# Fitting a Helical Minibinder to an AMMECR1 Domain

A surface that mixes nonpolar patches with charges and exposed backbone poses a chemical problem. A binder must cover the patches while finding partners for the polar groups it strips of water. The site considered here, on an AMMECR1 domain-containing protein from Arcobacteraceae, was such a surface. All structures, and all verdicts on whether an edit strengthened, weakened or maintained binding, came from computation rather than measurement.

Target sequence: MDLKVLLDIARKSIFTYFDKSLVLNKEFYLSNFDELSEQRASFVTLTINGRLRGCIGSLTAHTQLYEDVFINARKAAFNDPRFEPLQFKDFTNIKIEVSVLTPPKRVTYIDRYDLKDKIIPNKHGVILSYNENQATFLPQVWEQLPSFDEFINSLCLKANVSASCLEENAQIFIYEAMKIKE

Starting binder sequence: NKNGEETLKSAINELLDYLMILILYYDDEEELEEIRENVKKRLREIAEELREEGKLEESSTKIVEIGEKRIDNLVELFLKKLREKKEEKKQ

The 91-residue binder met the target mainly through helices 1 and 3. Each trial was made on the best design so far and compared with it. Edits always refer to the binder, and target residues are identified as such.

## Along helices 1 and 3

Trial 1 combined L16W and Y25A in helix 1. L16 had only grazed target K158, whereas Y25 had rested on target T45 and hydrogen-bonded to target T45 and E97. The result was a large predicted loss, and the edits were dropped. The binder could not be placed reliably, leaving no new contacts to inspect. Either the bulk of tryptophan or the removal of tyrosine's hydrogen bonds could have been responsible.

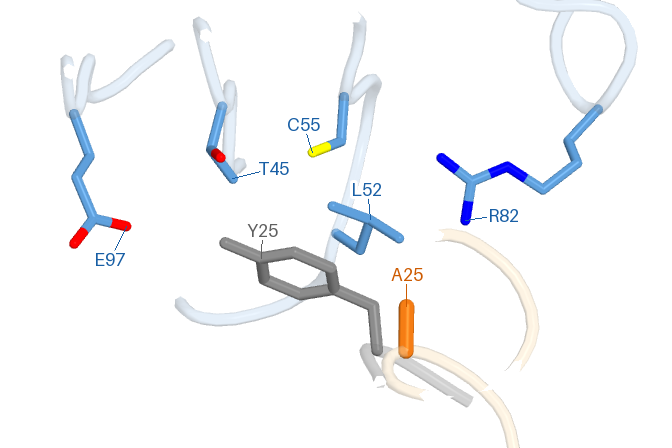
Y25A is shown near target T45, L52 and E97, with the old side chain gray, the new one orange and the target's residues blue. Throughout, dashed lines are the polar contacts of just the one model drawn; the text counts only contacts that most of the models share.

Trial 2 made R70P and L77Y in helix 3. R70 had hydrogen-bonded to the backbone of target K158 and lain against target N160, while L77 had touched target L145 and S154. Computed binding went down sharply, so the starting design stayed. No dependable complex emerged. Proline lacks the amide hydrogen that a helix needs, and tyrosine may have been too large for its site.

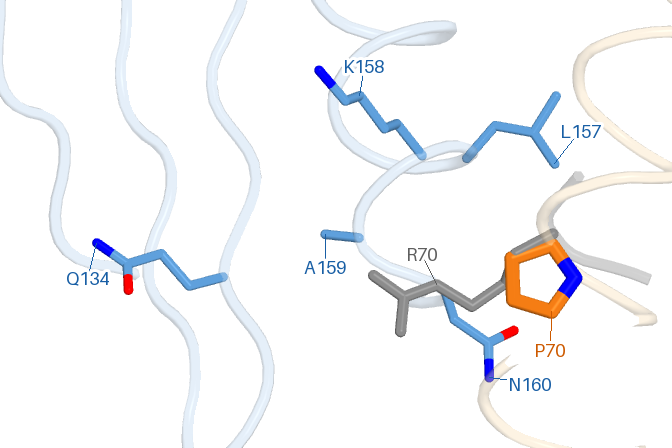
R70P is shown beside target L157, K158, A159 and N160.

Trial 3 introduced M20E and Y25H. M20 had nestled against target T136, F137, L138 and V141, and Y25 had bonded to target T45 and E97. The variant scored above the starting design and became the best design so far. E20 still touched target F137 and V141, but added a hydrogen bond to the backbone of target L138 and a salt bridge to target K158. H25 settled against target L52, and binder Y26 gained a hydrogen bond to target R82. Glutamate plausibly satisfied polar groups that methionine could not, although histidine may have shared the credit.

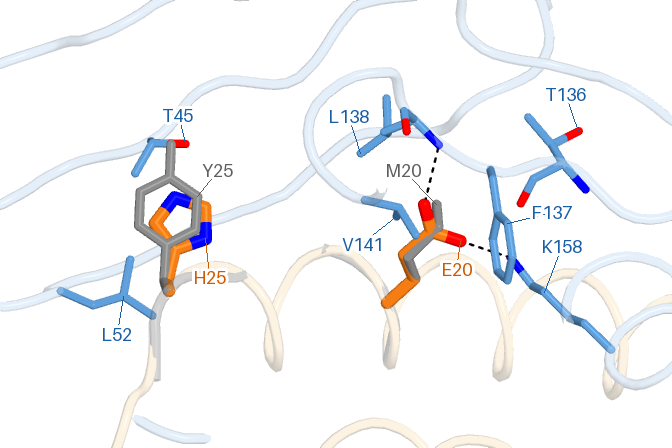
M20E and Y25H are shown among target T45, L52, F137, L138 and K158.

Trial 4 paired I21L in helix 1 with K85R in helix 3. I21 had contacted target F43 and L59, while K85 had just brushed target Q144. The modelled interaction was essentially unchanged, and neither edit was retained. L21 kept target F43 and exchanged target L59 for C55, while R85 remained peripheral. One nonpolar contact had apparently replaced another of similar value.

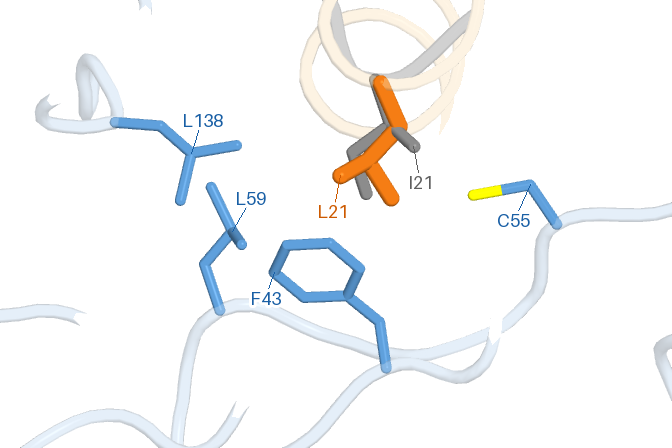
I21L is shown with target F43, C55, L59 and L138.

## The contacts around target L138 and K158

In trial 5, the edits were E20F and L24S. E20 had linked the backbone of target L138 with the charge of target K158, and L24, one helical turn away, had covered target L138, Q140 and V141. This pair scored far below the best design so far and was discarded. Its bound arrangement was too uncertain to interpret. Phenylalanine could not have supplied glutamate's polar bonds, and serine offered little nonpolar surface, so both were plausible causes.

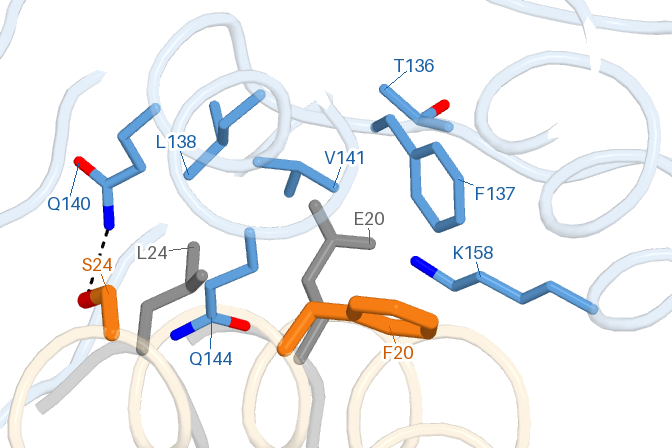
E20F and L24S are shown near target F137, L138, Q140, V141 and K158.

Trial 6 combined L24S with R70Q, replacing the leucine over target L138, Q140 and V141 and the arginine beside target K158 and N160. The modelled interaction got much weaker, and the pair was set aside. Q70 preserved both the backbone hydrogen bond and the packing of arginine. S24 hydrogen-bonded to target Q140 but no longer reached target L138 or V141. The lost nonpolar contact was a likely cause, though the missing charge at position 70 could also have mattered.

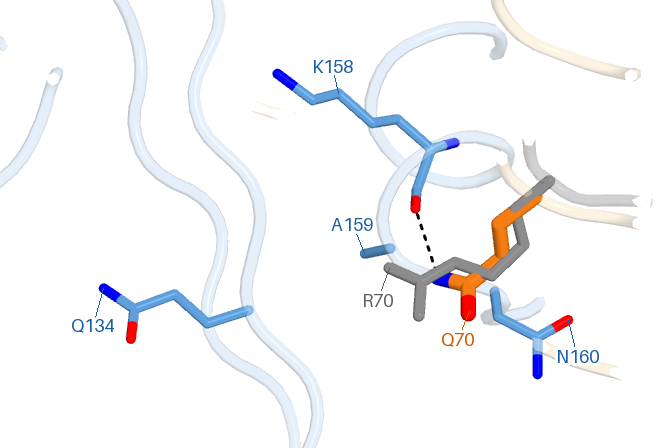
R70Q is shown next to target Q134, K158, A159 and N160.

Trial 7 replaced the same leucine and arginine, with the same original partners, through L24A and R70E. These edits were expected to reduce affinity greatly and were not kept. No trustworthy placement of the binder was found. Alanine was probably too short to cover the patch, and glutamate could not donate a hydrogen bond to a backbone carbonyl as arginine and glutamine could.

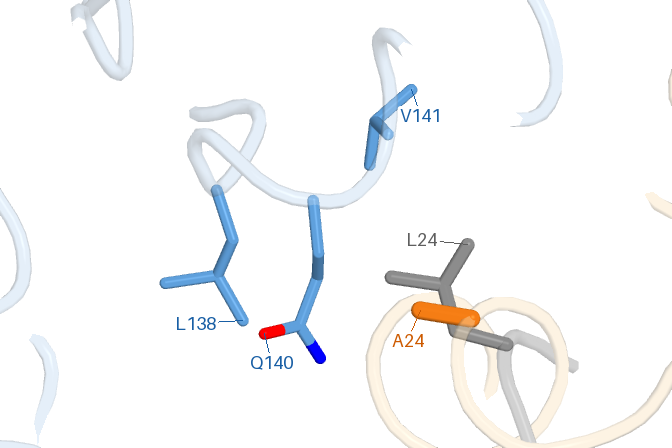
L24A is shown facing target L138, Q140 and V141.

## The target loop at P81 and R82

Trial 8 brought together L22Y and R70A. L22, in helix 1, had leaned on target R82, while R70 had engaged target K158 and N160. A large predicted loss followed, leaving the best design so far in place. Y22 still touched target R82, but binder Y26 lost its hydrogen bond to that residue, and A70 made no lasting contact. The missing arginine, a disturbance around the loop, or both could account for the result.

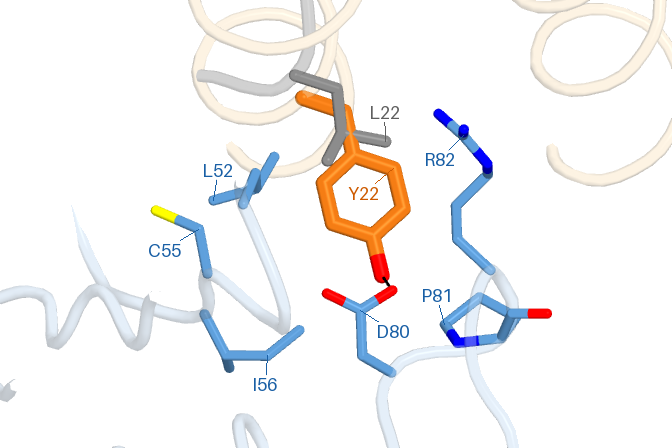
L22Y is shown near target L52, C55, D80, P81 and R82.

Trial 9 made L32Y and R42Q in helix 2, where neither original residue had been in stable contact with the target. Computed binding went up, and both edits were carried forward. Y32 still lacked a steady partner, but Q42 now rested against target P81. Binder Y18 gained a hydrogen bond to target D80, while binder Y26 lost its bond to target R82. Removing a positive charge near this arginine-bearing loop may have eased its approach, although an indirect effect of Y32 could not be excluded.

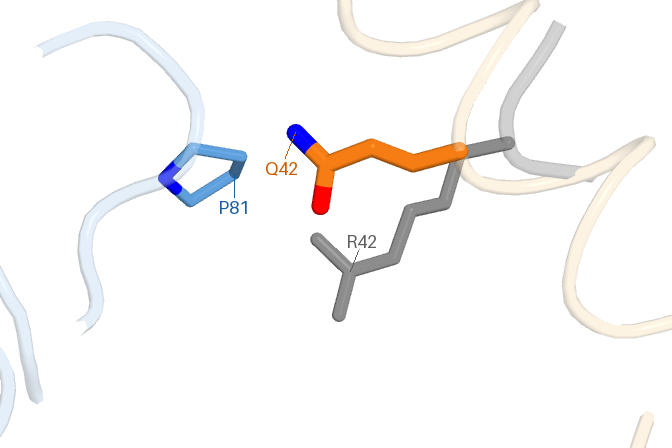
R42Q is shown beside target P81.

## Helix 3 and its neighbors

Trial 10 tested E20M and R70K. Both old residues had engaged target K158, E20 through a salt bridge and R70 through a backbone hydrogen bond. The design scored far below the best design so far and was abandoned. M20 recovered its original packing but made neither of glutamate's polar bonds. K70 touched target N160 without the hydrogen bond, and binder N73 lost contact with target L157. Nonpolar packing and a conserved charge apparently could not make up for these specific bonds.

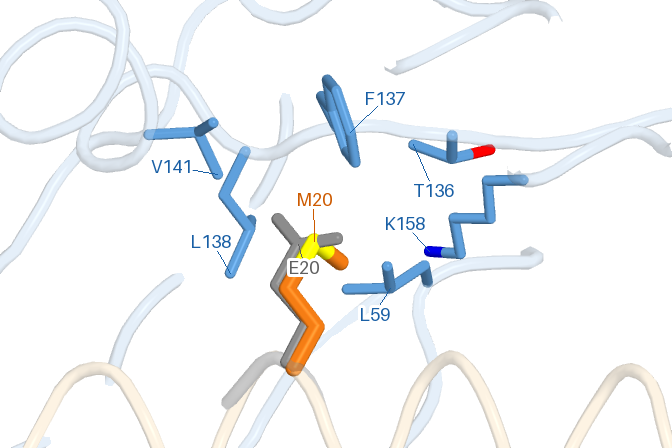
E20M is shown among target T136, F137, L138, V141 and K158.

Trial 11 joined L77N to K85R. L77 had sat against target L145 and S154, whereas K85 had only skimmed target E143 and Q144. The modelled interaction got weaker, so the edits were dropped. N77 formed a hydrogen bond to target S154 but lost the packing, and R85 stayed marginal. Because K85R had also appeared in a neutral pair, the likelier cause was a polar amide replacing leucine beside target L145.

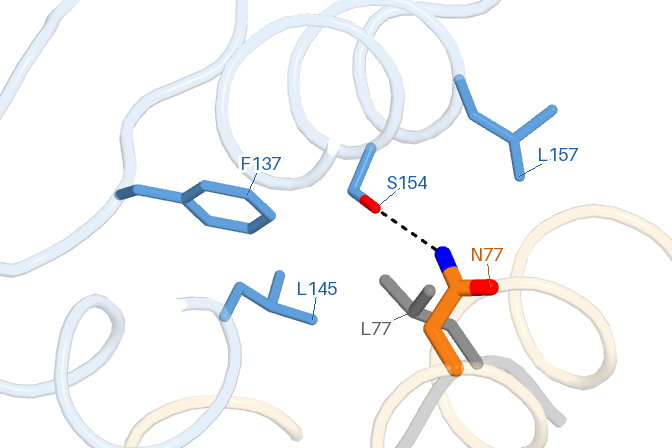
L77N is shown with target F137, L145, S154 and L157.

Trial 12 shortened two lysines through K81S and K85A. K81 had touched target L145 and formed a salt bridge with target E150, while K85 had hardly reached target E143 and Q144. Computed binding stayed about level, and the lysines were kept. S81 contacted target Q144 and hydrogen-bonded to its backbone, and A85 had no regular partner. Binder Y26 and I35 also gained contacts with target R82. Either the salt bridge was worth little or the new contacts offset its loss.

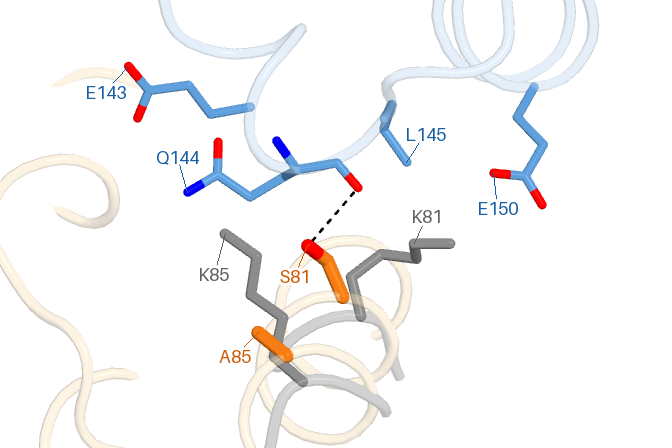
K81S and K85A are shown near target E143, Q144, L145 and E150.

## The nonpolar faces of helices 1 and 3

Trial 13 combined I21L with L77V. I21 had lain against target F43 and L59, and L77 against target L145 and S154. The pair gave a predicted gain and became the best design so far. L21 contacted target F43 and C55, and V77 kept both of leucine's partners. Binder L16 now pressed against target K158, and binder Y18 against target I56 and D80. Since I21L had brought no gain alongside K85R, the smaller valine may have let the helices settle closer, alone or in concert with L21.

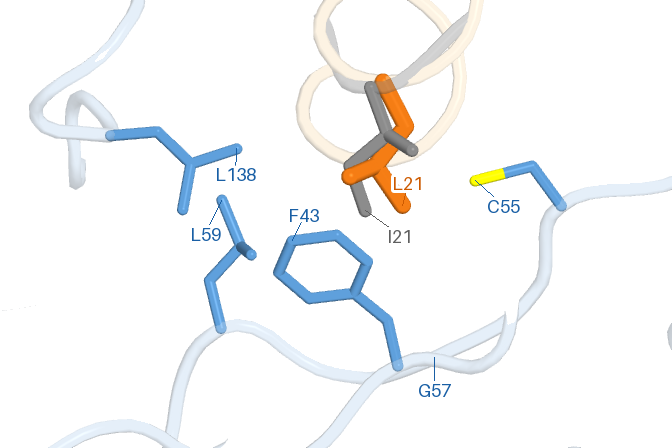
I21L is shown among target F43, C55, G57 and L59.

Trial 14 placed two aromatic rings in helix 1 with L22F and L24F. L22 had touched target R82, and L24 had covered target L138, Q140 and V141. The change was expected to reduce affinity and was not adopted. F24 kept the same partners, while F22 spread across target L52, C55, D80, R82 and F83. Binder L21 gained target G57, but binder Y18 lost its packing against target D80, and binder H25 parted from target T45 and C55. The rings seemed to win contacts at their neighbors' expense.

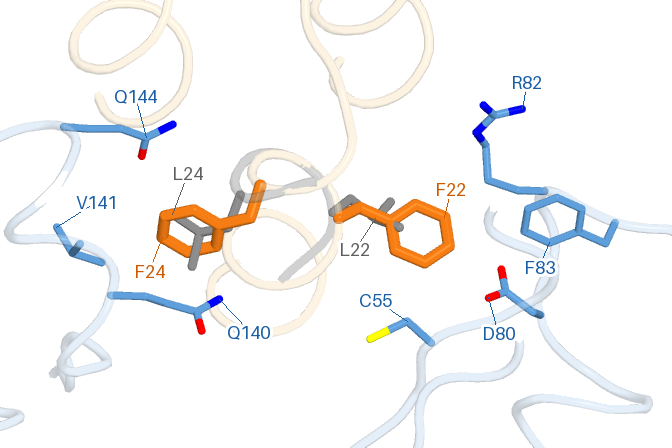
L22F and L24F are shown with target C55, D80, R82, F83, Q140 and V141.

Trial 15 made L21F and R70K. L21 had fitted against target F43 and C55, and R70 had bonded to the backbone of target K158. Computed binding fell steeply, and both edits were discarded. F21 exchanged target C55 for L138, and K70 again lacked the hydrogen bond. Binder L16, Y18 and H25 also lost packing contacts. The ring may have displaced helix 1, compounding lysine's failure to reproduce arginine's bond.

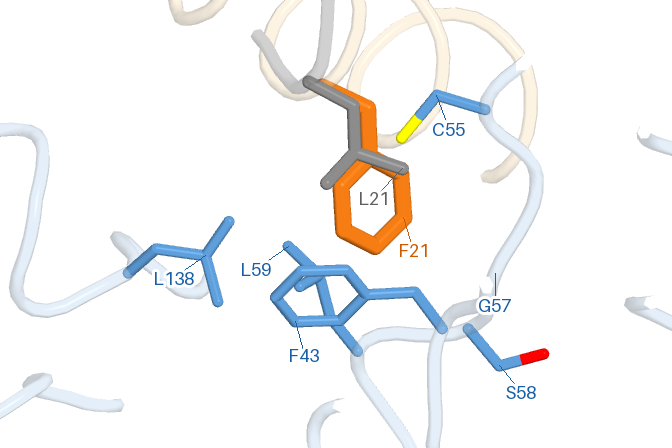
L21F is shown near target F43, C55, L59 and L138.

Trial 16 paired L21Q with L74I. L21 had contacted target F43 and C55, while L74, in helix 3, had contacted target F137 and K158. The predicted loss was large, and the best design so far stood. I74 retained both partners, but Q21 made only glancing contact with target I56, G57, L59 and L138. Binder Y26 and N38 also lost interactions with target R82. A polar amide probably suited the nonpolar patch poorly, though isoleucine's different branching might have contributed.

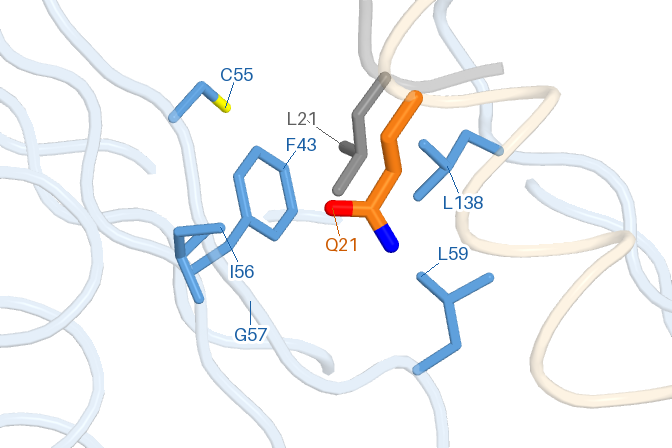
L21Q is shown among target F43, C55, I56, G57, L59 and L138.

## The whole interface

The best design overall came from trial 13. It carried M20E, I21L, Y25H, L32Y, R42Q and L77V, scored far above the start, and had a confidently predicted interface.

Final binder sequence: NKNGEETLKSAINELLDYLELLILHYDDEEEYEEIRENVKKQLREIAEELREEGKLEESSTKIVEIGEKRIDNLVEVFLKKLREKKEEKKQ

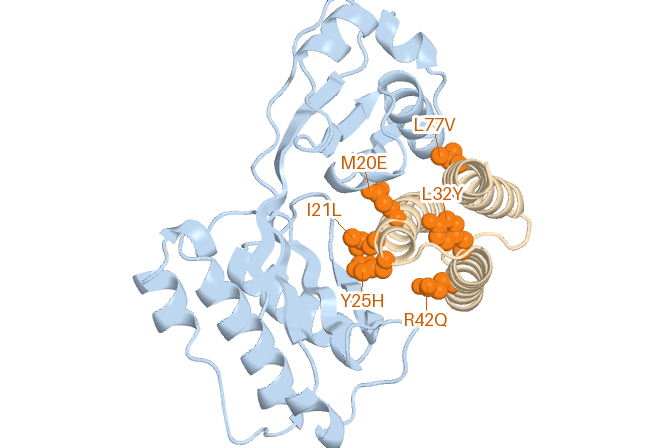
The final complex is shown with the target pale blue, the binder pale orange and the side chains that differ from the start as orange spheres.

The predictions favored a binder that surrounded target K158 with polar partners: acidic D17 and E20 for its charge, and R70 for its backbone. Every replacement of R70 accompanied a large predicted loss, although none was tested alone. At the target loop from D80 to R82, the favored design offered hydrogen bonds from Y18 and Y26, salt bridges from E31 and E34, and a neutral Q42. Its H25 lay against target T45, L52 and C55, while binder positions 81 and 85 appeared tolerant of change.

For the nonpolar contacts, the predictions favored moderate aliphatic side chains, with leucine at binder positions 21, 22, 24 and 74 and valine at 77. With the caution that all edits came in pairs, they argued against aromatic rings at 16, 20, 21, 22, 24 and 77, polar groups at 21, 24 and 77, alanine at 24 or 25, and proline within helix 3.